Interviewer: The target is a nuclear transport factor 2 family protein from Actinomycetota.

Target sequence: MTEEHPNAALVRRLFAAFGRDPKVIAAALSRDVVWRVPGNTAMSGEYRGPLDVVAFLRRTGTETEGTYRSSLHTVLADDDWAVAIYRAMGTRNGIDLDVDQALVMRISDGRITEVTAVPLDSSFDAFWA

Starting minibinder: MNNEKNDFTKEELKLIAKLLRLAVRGSPPMLEVLEQYENGEGSYEGVKMLIEVFEVAIPQEERTEEDKKDYKEIKKILEKKKKLQ

Predicted complex (target, then binder):
């Protein structure tokens, strides 16, 4: 049986919990986590701590009237880092999103300490304006 | 402006907001939620979600005696409201 890196398994659990299980999301995050969304959109900013991150993630759902979905494609991880590549879909203010995005994560002691959202397509900004 | 009362009294939501402030780090989405609670607007599902995250974020051994008292009262409030859902 082939064993996946524990940090990749952690990230898969995180993605499975989006929109479903806030306790699992919070347990995957360090207490001092920083989640960064670069740029100058309505969702851009820095979200610190599990409570603030979960509130931000809930806002992505309410801003898209429940249509936002993320479909995980690839997780790459080592002892200190993980990268998740996923497809993001949703509808907001009559605009459709269907693009690839990435999360770049730092991990320490089995918990995610930093997340940077990395749009892989320029339509991200128009959708989240 | 009319109050939109969801599932809690304003006094209950103020107590909930007080507890949640221990874990809040000041991001706009969370500050907006706290303001809604101060104004008497909060749903059972929203409050339940945030208290569940608080339980993970602030372990019991890090809570003051006042925090433990507030948490106990909030759990009683949530149990009562659960039965009305």
């Amino acid at each position: 049986m082939t064993e996946e890196h524990p940090n990749a398994a952690l990230v898969r659990r995180l993605f499975a919990a989006f929109g479903r299980d806030p306790k699992v999301i919070a347990a995957a995050l360090s207490r001092d986590v920083v989640w960064r969304v670069p740029g100058n959109t309505a969702m851009s900013g820095e979200y610190r701590g599990p409570l603030d991150v979960v509130a931000f993630l809930r806002r992505t759902g309410t801003e898209t009237e429940g249509t936002y979905r993320s479909s995980l494609h690839t997780v790459l991880a080592d002892d200190d880092w993980a990268v998740a590549i996923y497809r993001a879909m949703g509808t907001r203010n009559g605009i459709d999103l269907d693009v690839d995005q990435a999360l770049v994560m730092r991990i320490s002691d089995g918990r995610i300490t930093e997340v940077t959202a990395v749009p892989l397509d320029s339509s991200f900004d128009a959708f989240w304006a | 402006m009319n109050n939109e009362k969801n599932d809690f009294t304003k006094e209950e939501l103020k107590l909930i907001a007080k507890l949640l402030r221990l874990a809040v780090r000041g991001s706009p989405p969370m500050l907006e939620v706290l303001e809604q609670y101060e104004n008497g607007e909060g749903s059972y599902e929203g409050v339940k979600m945030l208290i569940e995250v608080f339980e993970v974020a602030i372990p019991q051994e890090e809570r003051t005696e006042e925090d433990k008292k507030d948490y106990k009262e909030i759990k009683k409030i949530l149990e009562k409201k659960k039965k009305l859902q």

Designer: All structures and binding effects discussed here are computed rather than measured.

Interviewer: In round one, how does the binder variant R25D+P29D+E52Q fare against the starting design?

Designer: It fares far worse, with no reliable binding pose predicted. In the starting design, loop residue R25 rests against target R48, helix 2's P29 against target Y47, A55, F56 and R59, and helix 3's E52 against target K23. New acids near target D52 may be repelled, but the three effects cannot be separated.

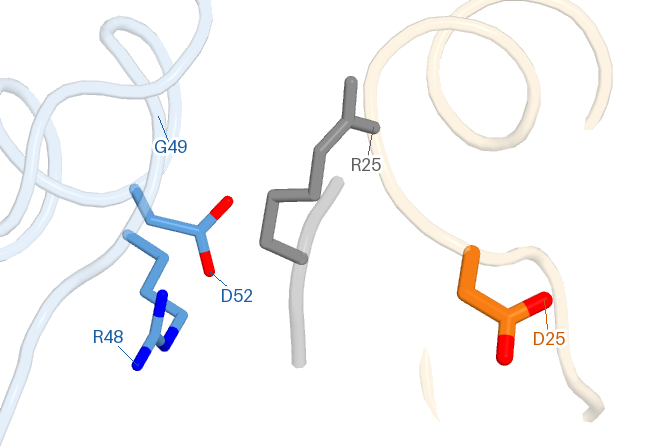
R25D laid onto the earlier pose near target R48, G49 and D52, with the old side chain gray, the new one orange and target residues blue. The close-ups each come from a single predicted structure, whose polar contacts are dashed; a bond that most other predictions lack is treated as absent in the text.

Interviewer: Would L20I+M30K+V53L tighten or loosen the grip?

Designer: Loosen it greatly, the prediction says, leaving no dependable pose. Binder L20, M30 and V53, on helices 1, 2 and 3, all touch target L51. Reshaping that greasy enclosure and adding a charge plausibly spoils it.

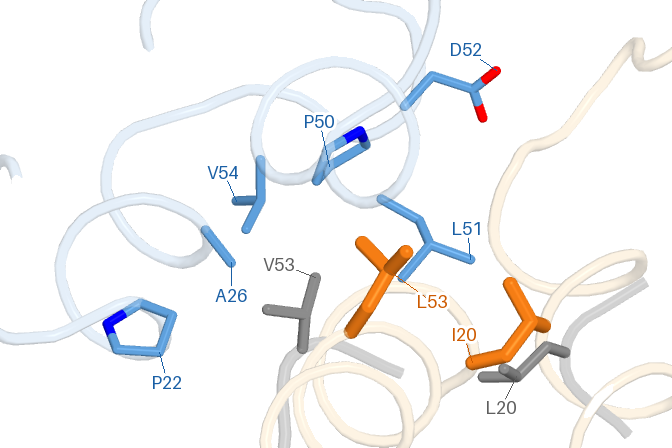
V53L and L20I laid onto the earlier pose near target P22, P50, L51 and V54.

Interviewer: Is S27G+G46E worth synthesizing for tighter binding?

Designer: Yes, it is predicted to bind better and becomes the incumbent, our best design so far. On helix 3, G46 hardly reaches target R58, whereas E46 lies against it and forms a salt bridge. Loop residue 27 loses its packing on target Y47 and D52 and its side-chain hydrogen bond to D52, but keeps the backbone one. The new charge pair may outweigh those losses.

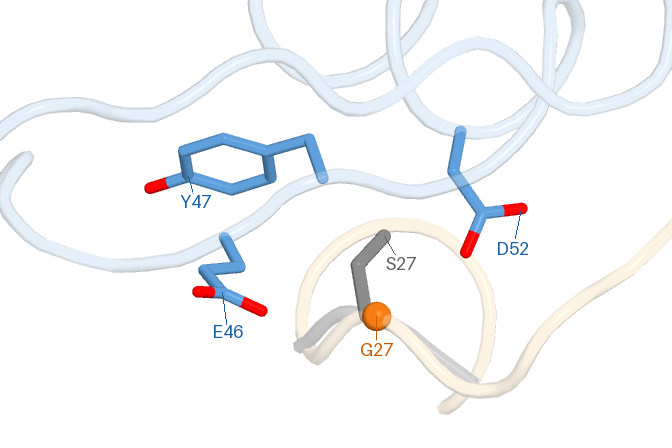
S27G beside target E46, Y47 and D52.

Interviewer: Is G26H+E52Y predicted to be the better binder?

Designer: No, it is predicted to be far worse, without a credible pose. The incumbent's G26 hydrogen-bonds to target D52 through its backbone, and histidine may crowd that loop. Tyrosine also removes the acid beside target K23, so either could be responsible.

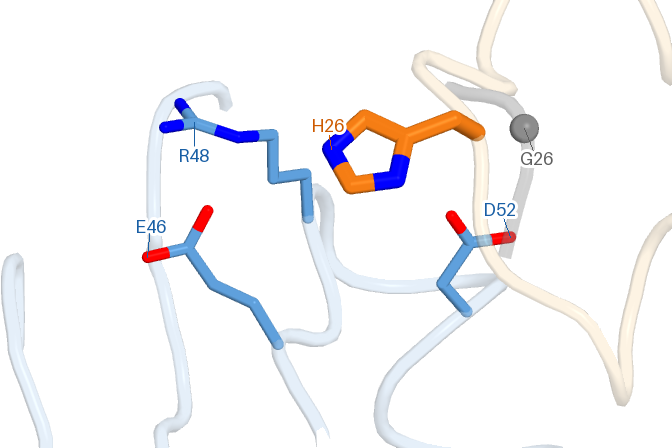
G26H near target E46, R48 and D52.

Interviewer: Does E46D+L50V+E52K favour binding or disfavour it?

Designer: It strongly disfavours predicted binding, and no clear pose emerges. All three sit on helix 3. Aspartate shortens the reach toward target R58, valine offers target L51 less surface, and lysine puts a like charge beside target K23. Any of these could hurt.

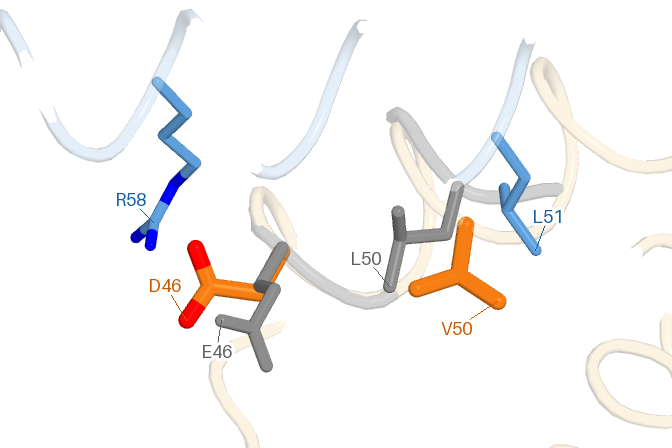
E46D and L50V laid onto the earlier pose near target L51 and R58.

Interviewer: Which way does affinity move with L20E+R25E+M30H?

Designer: Sharply downward in the prediction, with no trustworthy pose. Polar groups replace the binder's leucine and methionine against target L51. The incumbent's R25 also pairs with target D32, which glutamate would be expected to repel.

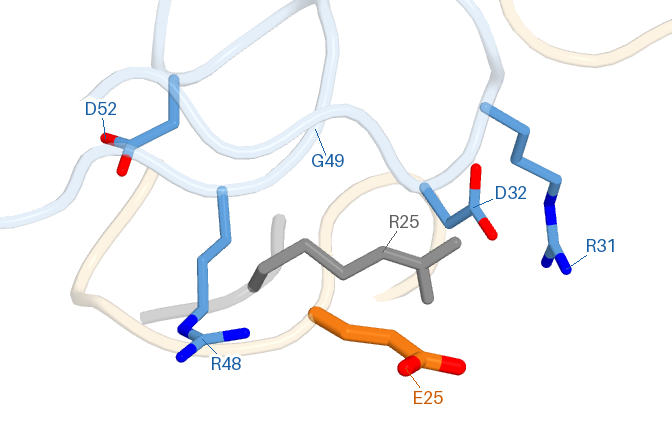
R25E near target R31, D32, R48 and D52.

Interviewer: How does A23I+V24I+E52I compare with the incumbent?

Designer: It is predicted to fare much worse, and its placement is uncertain. Binder A23, at the end of helix 1, sits against target L51, while V24 only grazes target L51 and D52. Isoleucines may overcrowd that corner, and the acid beside target K23 goes too.

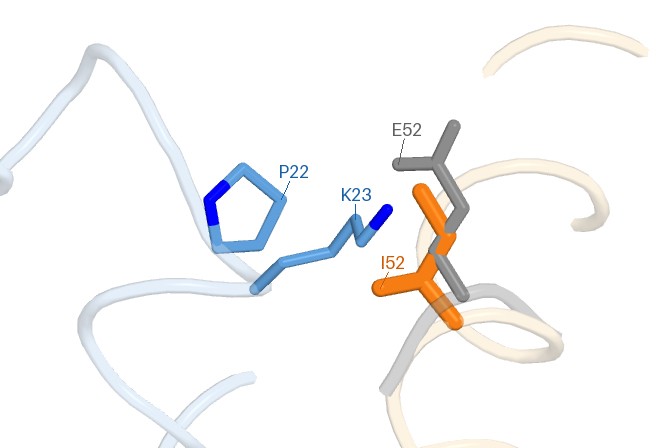
E52I laid onto the earlier pose near target P22 and K23.

Interviewer: Would V53Y alone tighten or loosen the grip?

Designer: Loosen it drastically, by the computation, which finds no convincing pose. Binder V53 nestles among target P22, A26, P50, L51 and V54. That hydrophobic hollow appears to fit a small branched side chain and to lack room for tyrosine.

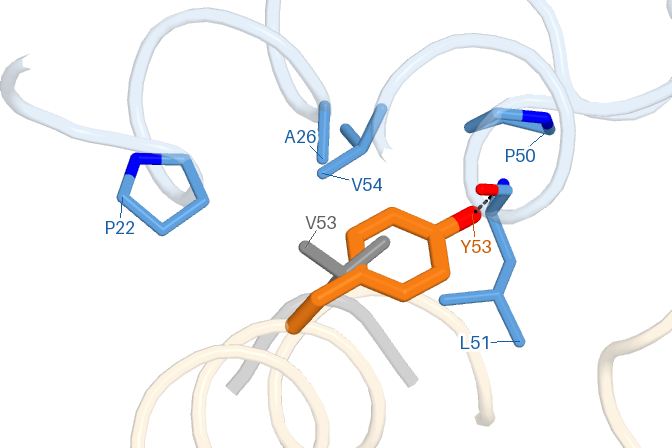
V53Y among target P22, A26, P50, L51 and V54.

Interviewer: Is E46A+E52F+E62V worth making?

Designer: No, it is expected to bind far worse and has no reliable pose. It removes the acids that bridge to target R58, lie against target K23 and, from the loop after helix 3, bridge to target R31. Losing that charge complementarity probably matters.

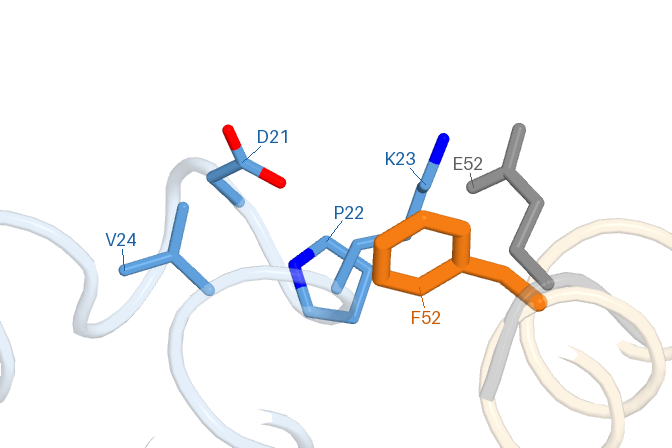
E52F laid onto the earlier pose near target D21, P22, K23 and V24.

Interviewer: Is R63Y predicted to be the better binder?

Designer: Yes, predicted better, and it becomes the incumbent. Neither residue at this loop position touches the target steadily, and binder M49 loses its contact with target R58. The contacts do not explain the gain.

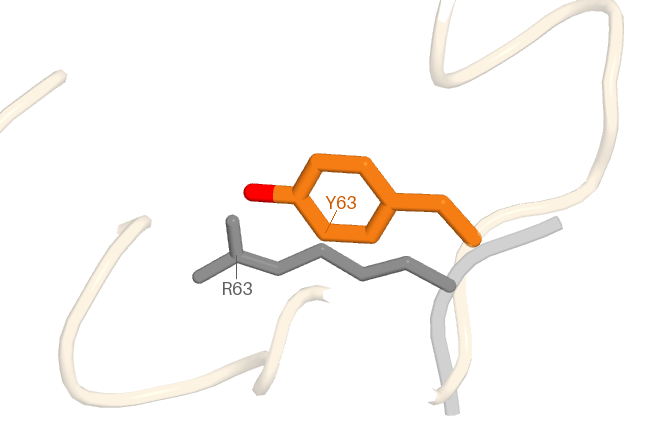
R63Y, with no target residue close enough to be drawn.

Interviewer: Does A23V+R25K+F54D favour binding?

Designer: It disfavours it heavily in the prediction. V23 still touches target L51, and K25 keeps the arginine's contacts with target R48 and D52 while bridging to target D32. Binder A57 loses a backbone hydrogen bond to target R31. Position 54 only brushes target L51 either way, so the cost may lie partly in the fold, with an acid replacing a hydrophobic ring on helix 3.

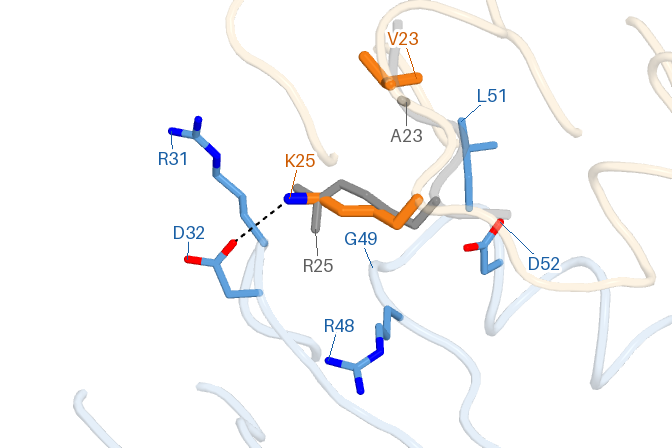
R25K and A23V near target D32, R48, L51 and D52.

Interviewer: Where does affinity go with E32Q+E46N?

Designer: Downward, as modelled. On helix 2, E32 bridges to target R59, while Q32 makes no lasting contact. N46 trades the salt bridge with target R58 for a hydrogen bond. Binder M49 regains R58, but neutral amides seem poor stand-ins for acids facing these arginines.

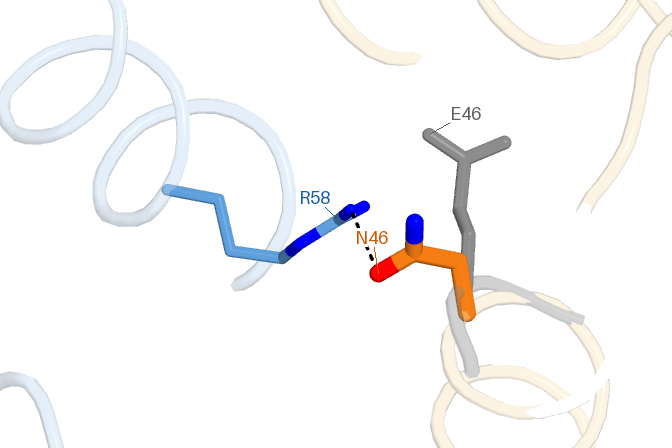
E46N beside target R58.

Interviewer: How does I74V fare?

Designer: About equally in the prediction, so the incumbent stays. This helix 4 position has no steady target contact with either residue, and trimming a methyl group apparently matters little.

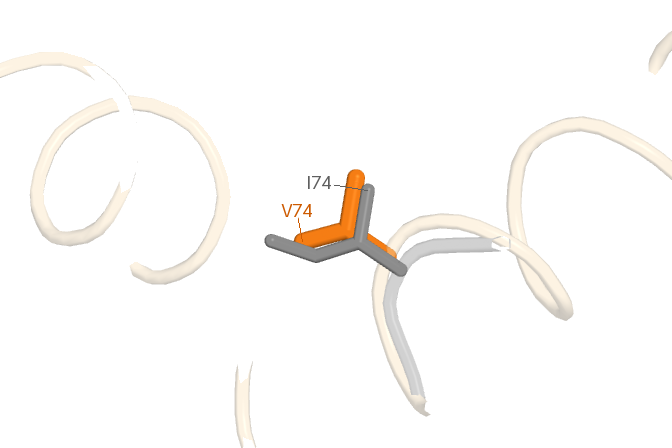
I74V, with no target residue near enough to show.

Interviewer: Would R25K+E52D tighten or loosen the grip?

Designer: It is predicted to loosen it. K25 still meets target R48 and D52, binder D52 still meets target K23, and binder M49 picks up target R58. Both charges are conserved, and the contacts offer no clear reason for the decline.

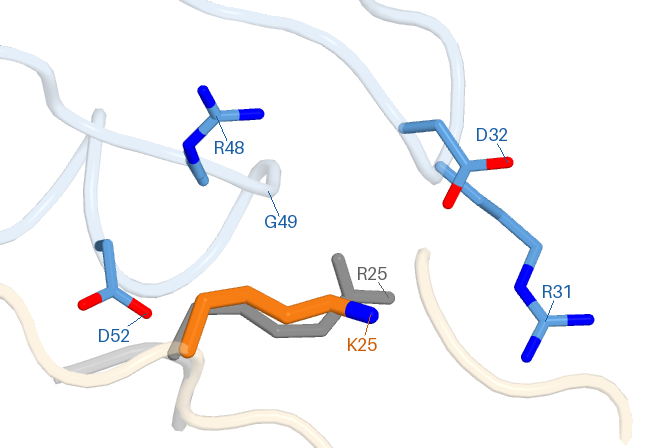
R25K near target R31, D32, R48 and D52.

Interviewer: Is M30K+V53L worth synthesizing?

Designer: No, its computed binding is far worse, and the pose shifts. K30 gives up methionine's packing on target L51, D52 and A55, while L53 gains target K23 but loses target V54. Binder residues 25 to 27 all lose their backbone hydrogen bonds to target D52, and new ones to target R48 and L51 apparently cannot compensate. So this pair is damaging even without round two's L20I.

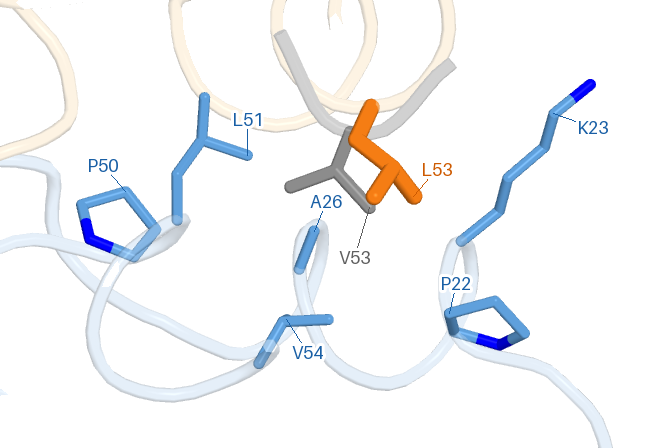
V53L near target P22, K23, L51 and V54.

Interviewer: Is L20A predicted to bind better?

Designer: No, predicted far worse. Leucine presses against target L51, which alanine scarcely reaches. Backbone hydrogen bonds from binder G26 to target D52 and binder A57 to target R31 also disappear, suggesting that L20 helps seat the wider interface.

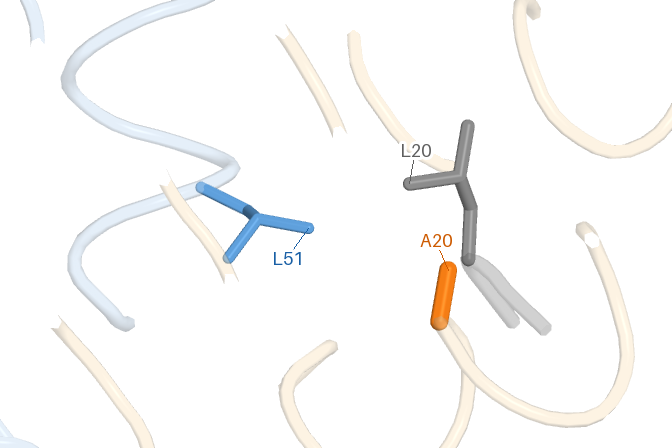
L20A beside target L51.

Interviewer: Does A23E+G27S+L50Y favour binding or disfavour it?

Designer: It favours predicted binding and becomes the incumbent. E23 exchanges contact with target L51 for a salt bridge to target R31. The restored S27 again packs against target Y47 and D52 and adds its side-chain hydrogen bond to D52. Y50 covers target A55 as well as L51, and binder V24 now settles against L51. These gains seem to outweigh binder A57's lost bond to target R31, though no single substitution can take the credit.

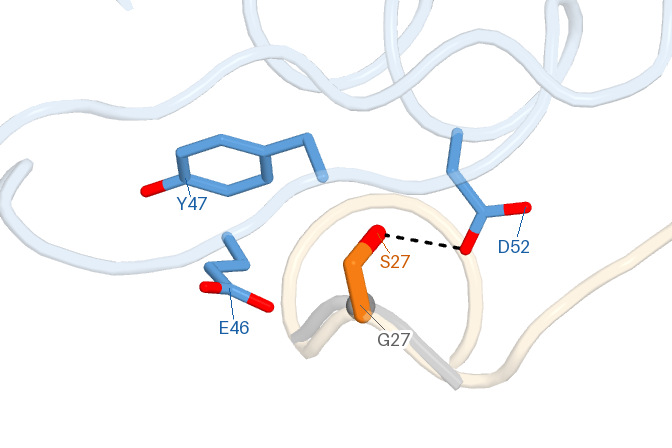
G27S beside target E46, Y47 and D52.

Interviewer: Which way does affinity move with E46N+E52P+P59L?

Designer: Steeply downward, the prediction says. N46 loses the salt bridge to target R58, and L59 loses the loop proline's faint touch on target R31. P52 still meets target K23, but proline may distort helix 3. That would fit the reshuffling nearby, where binder Y50 gains target V54 and R58 while binder M49 loses V54 and binder A57 loses target P50.

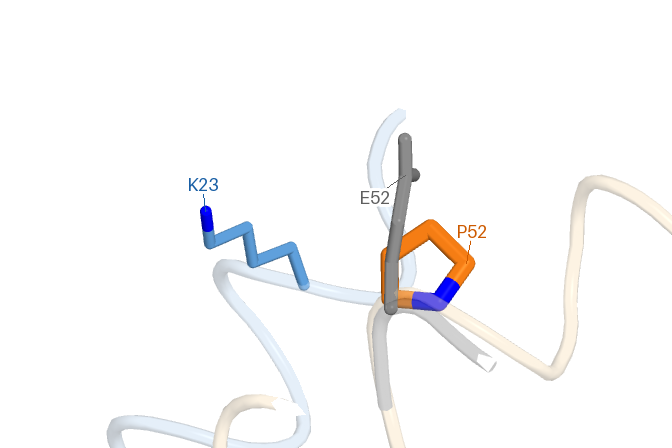
E52P beside target K23.

Interviewer: How does E23K+R25P+E32M fare?

Designer: Worse, as computed. The salt bridges from these positions to target R31, D32 and R59 all vanish. P25 still touches target R48 but, lacking a backbone NH, cannot donate a hydrogen bond to target D52. Binder G26 loses its bond to D52 too.

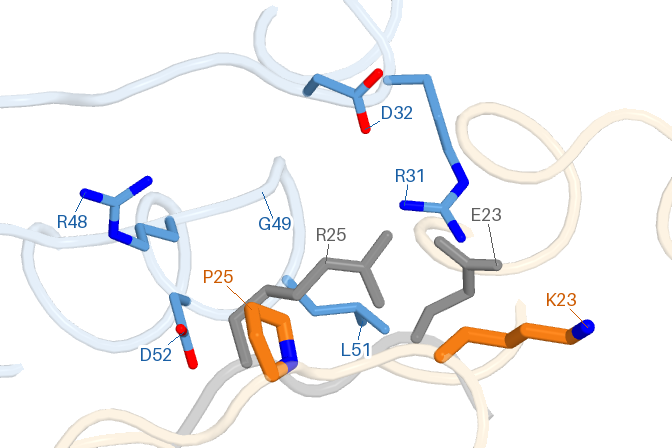
R25P and E23K near target R31, D32, R48 and D52.

Interviewer: Which design comes out best overall?

Designer: The one from round seventeen, with a confidently modelled interface and predicted binding far better than the start. It carries A23E+G46E+L50Y+R63Y, with position 27 back to serine.

Final sequence: MNNEKNDFTKEELKLIAKLLRLEVRGSPPMLEVLEQYENGEGSYEEVKMYIEVFEVAIPQEEYTEEDKKDYKEIKKILEKKKKLQ

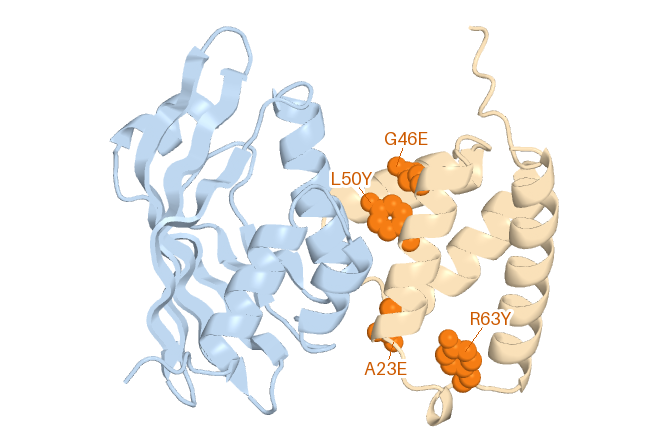
The final complex, with the target pale blue, the binder pale orange and side chains that differ from the start as orange spheres.

Interviewer: What does this target want from a binder?

Designer: The predictions favour a snug hydrophobic enclosure around target L51, built from binder L20, V24, M30, Y50 and V53. Single substitutions give the clearest evidence: alanine is too little at 20, and tyrosine too much at 53. Binder P29 and M49 extend the packing toward target Y47 and V54.

They also favour a loop at binder positions 25 to 27 that offers backbone hydrogen bonds to target D52. The best design has arginine, glycine and serine there, with R25 also pairing with target D32.

Around that core, glutamates suit the target's basic rim: binder E23 and E62 for target R31, E32 for R59, E46 for R58, and E52 beside K23. Every variant altering binder E52 is predicted to bind worse, though it never changes alone. Tyrosine at 63 is favoured for reasons the contacts leave open.

The predictions argue against putting charges into the hydrophobic core, neutralizing or reversing the rim's acids, and placing proline at 25 or within helix 3, though those lessons rest on combined substitutions.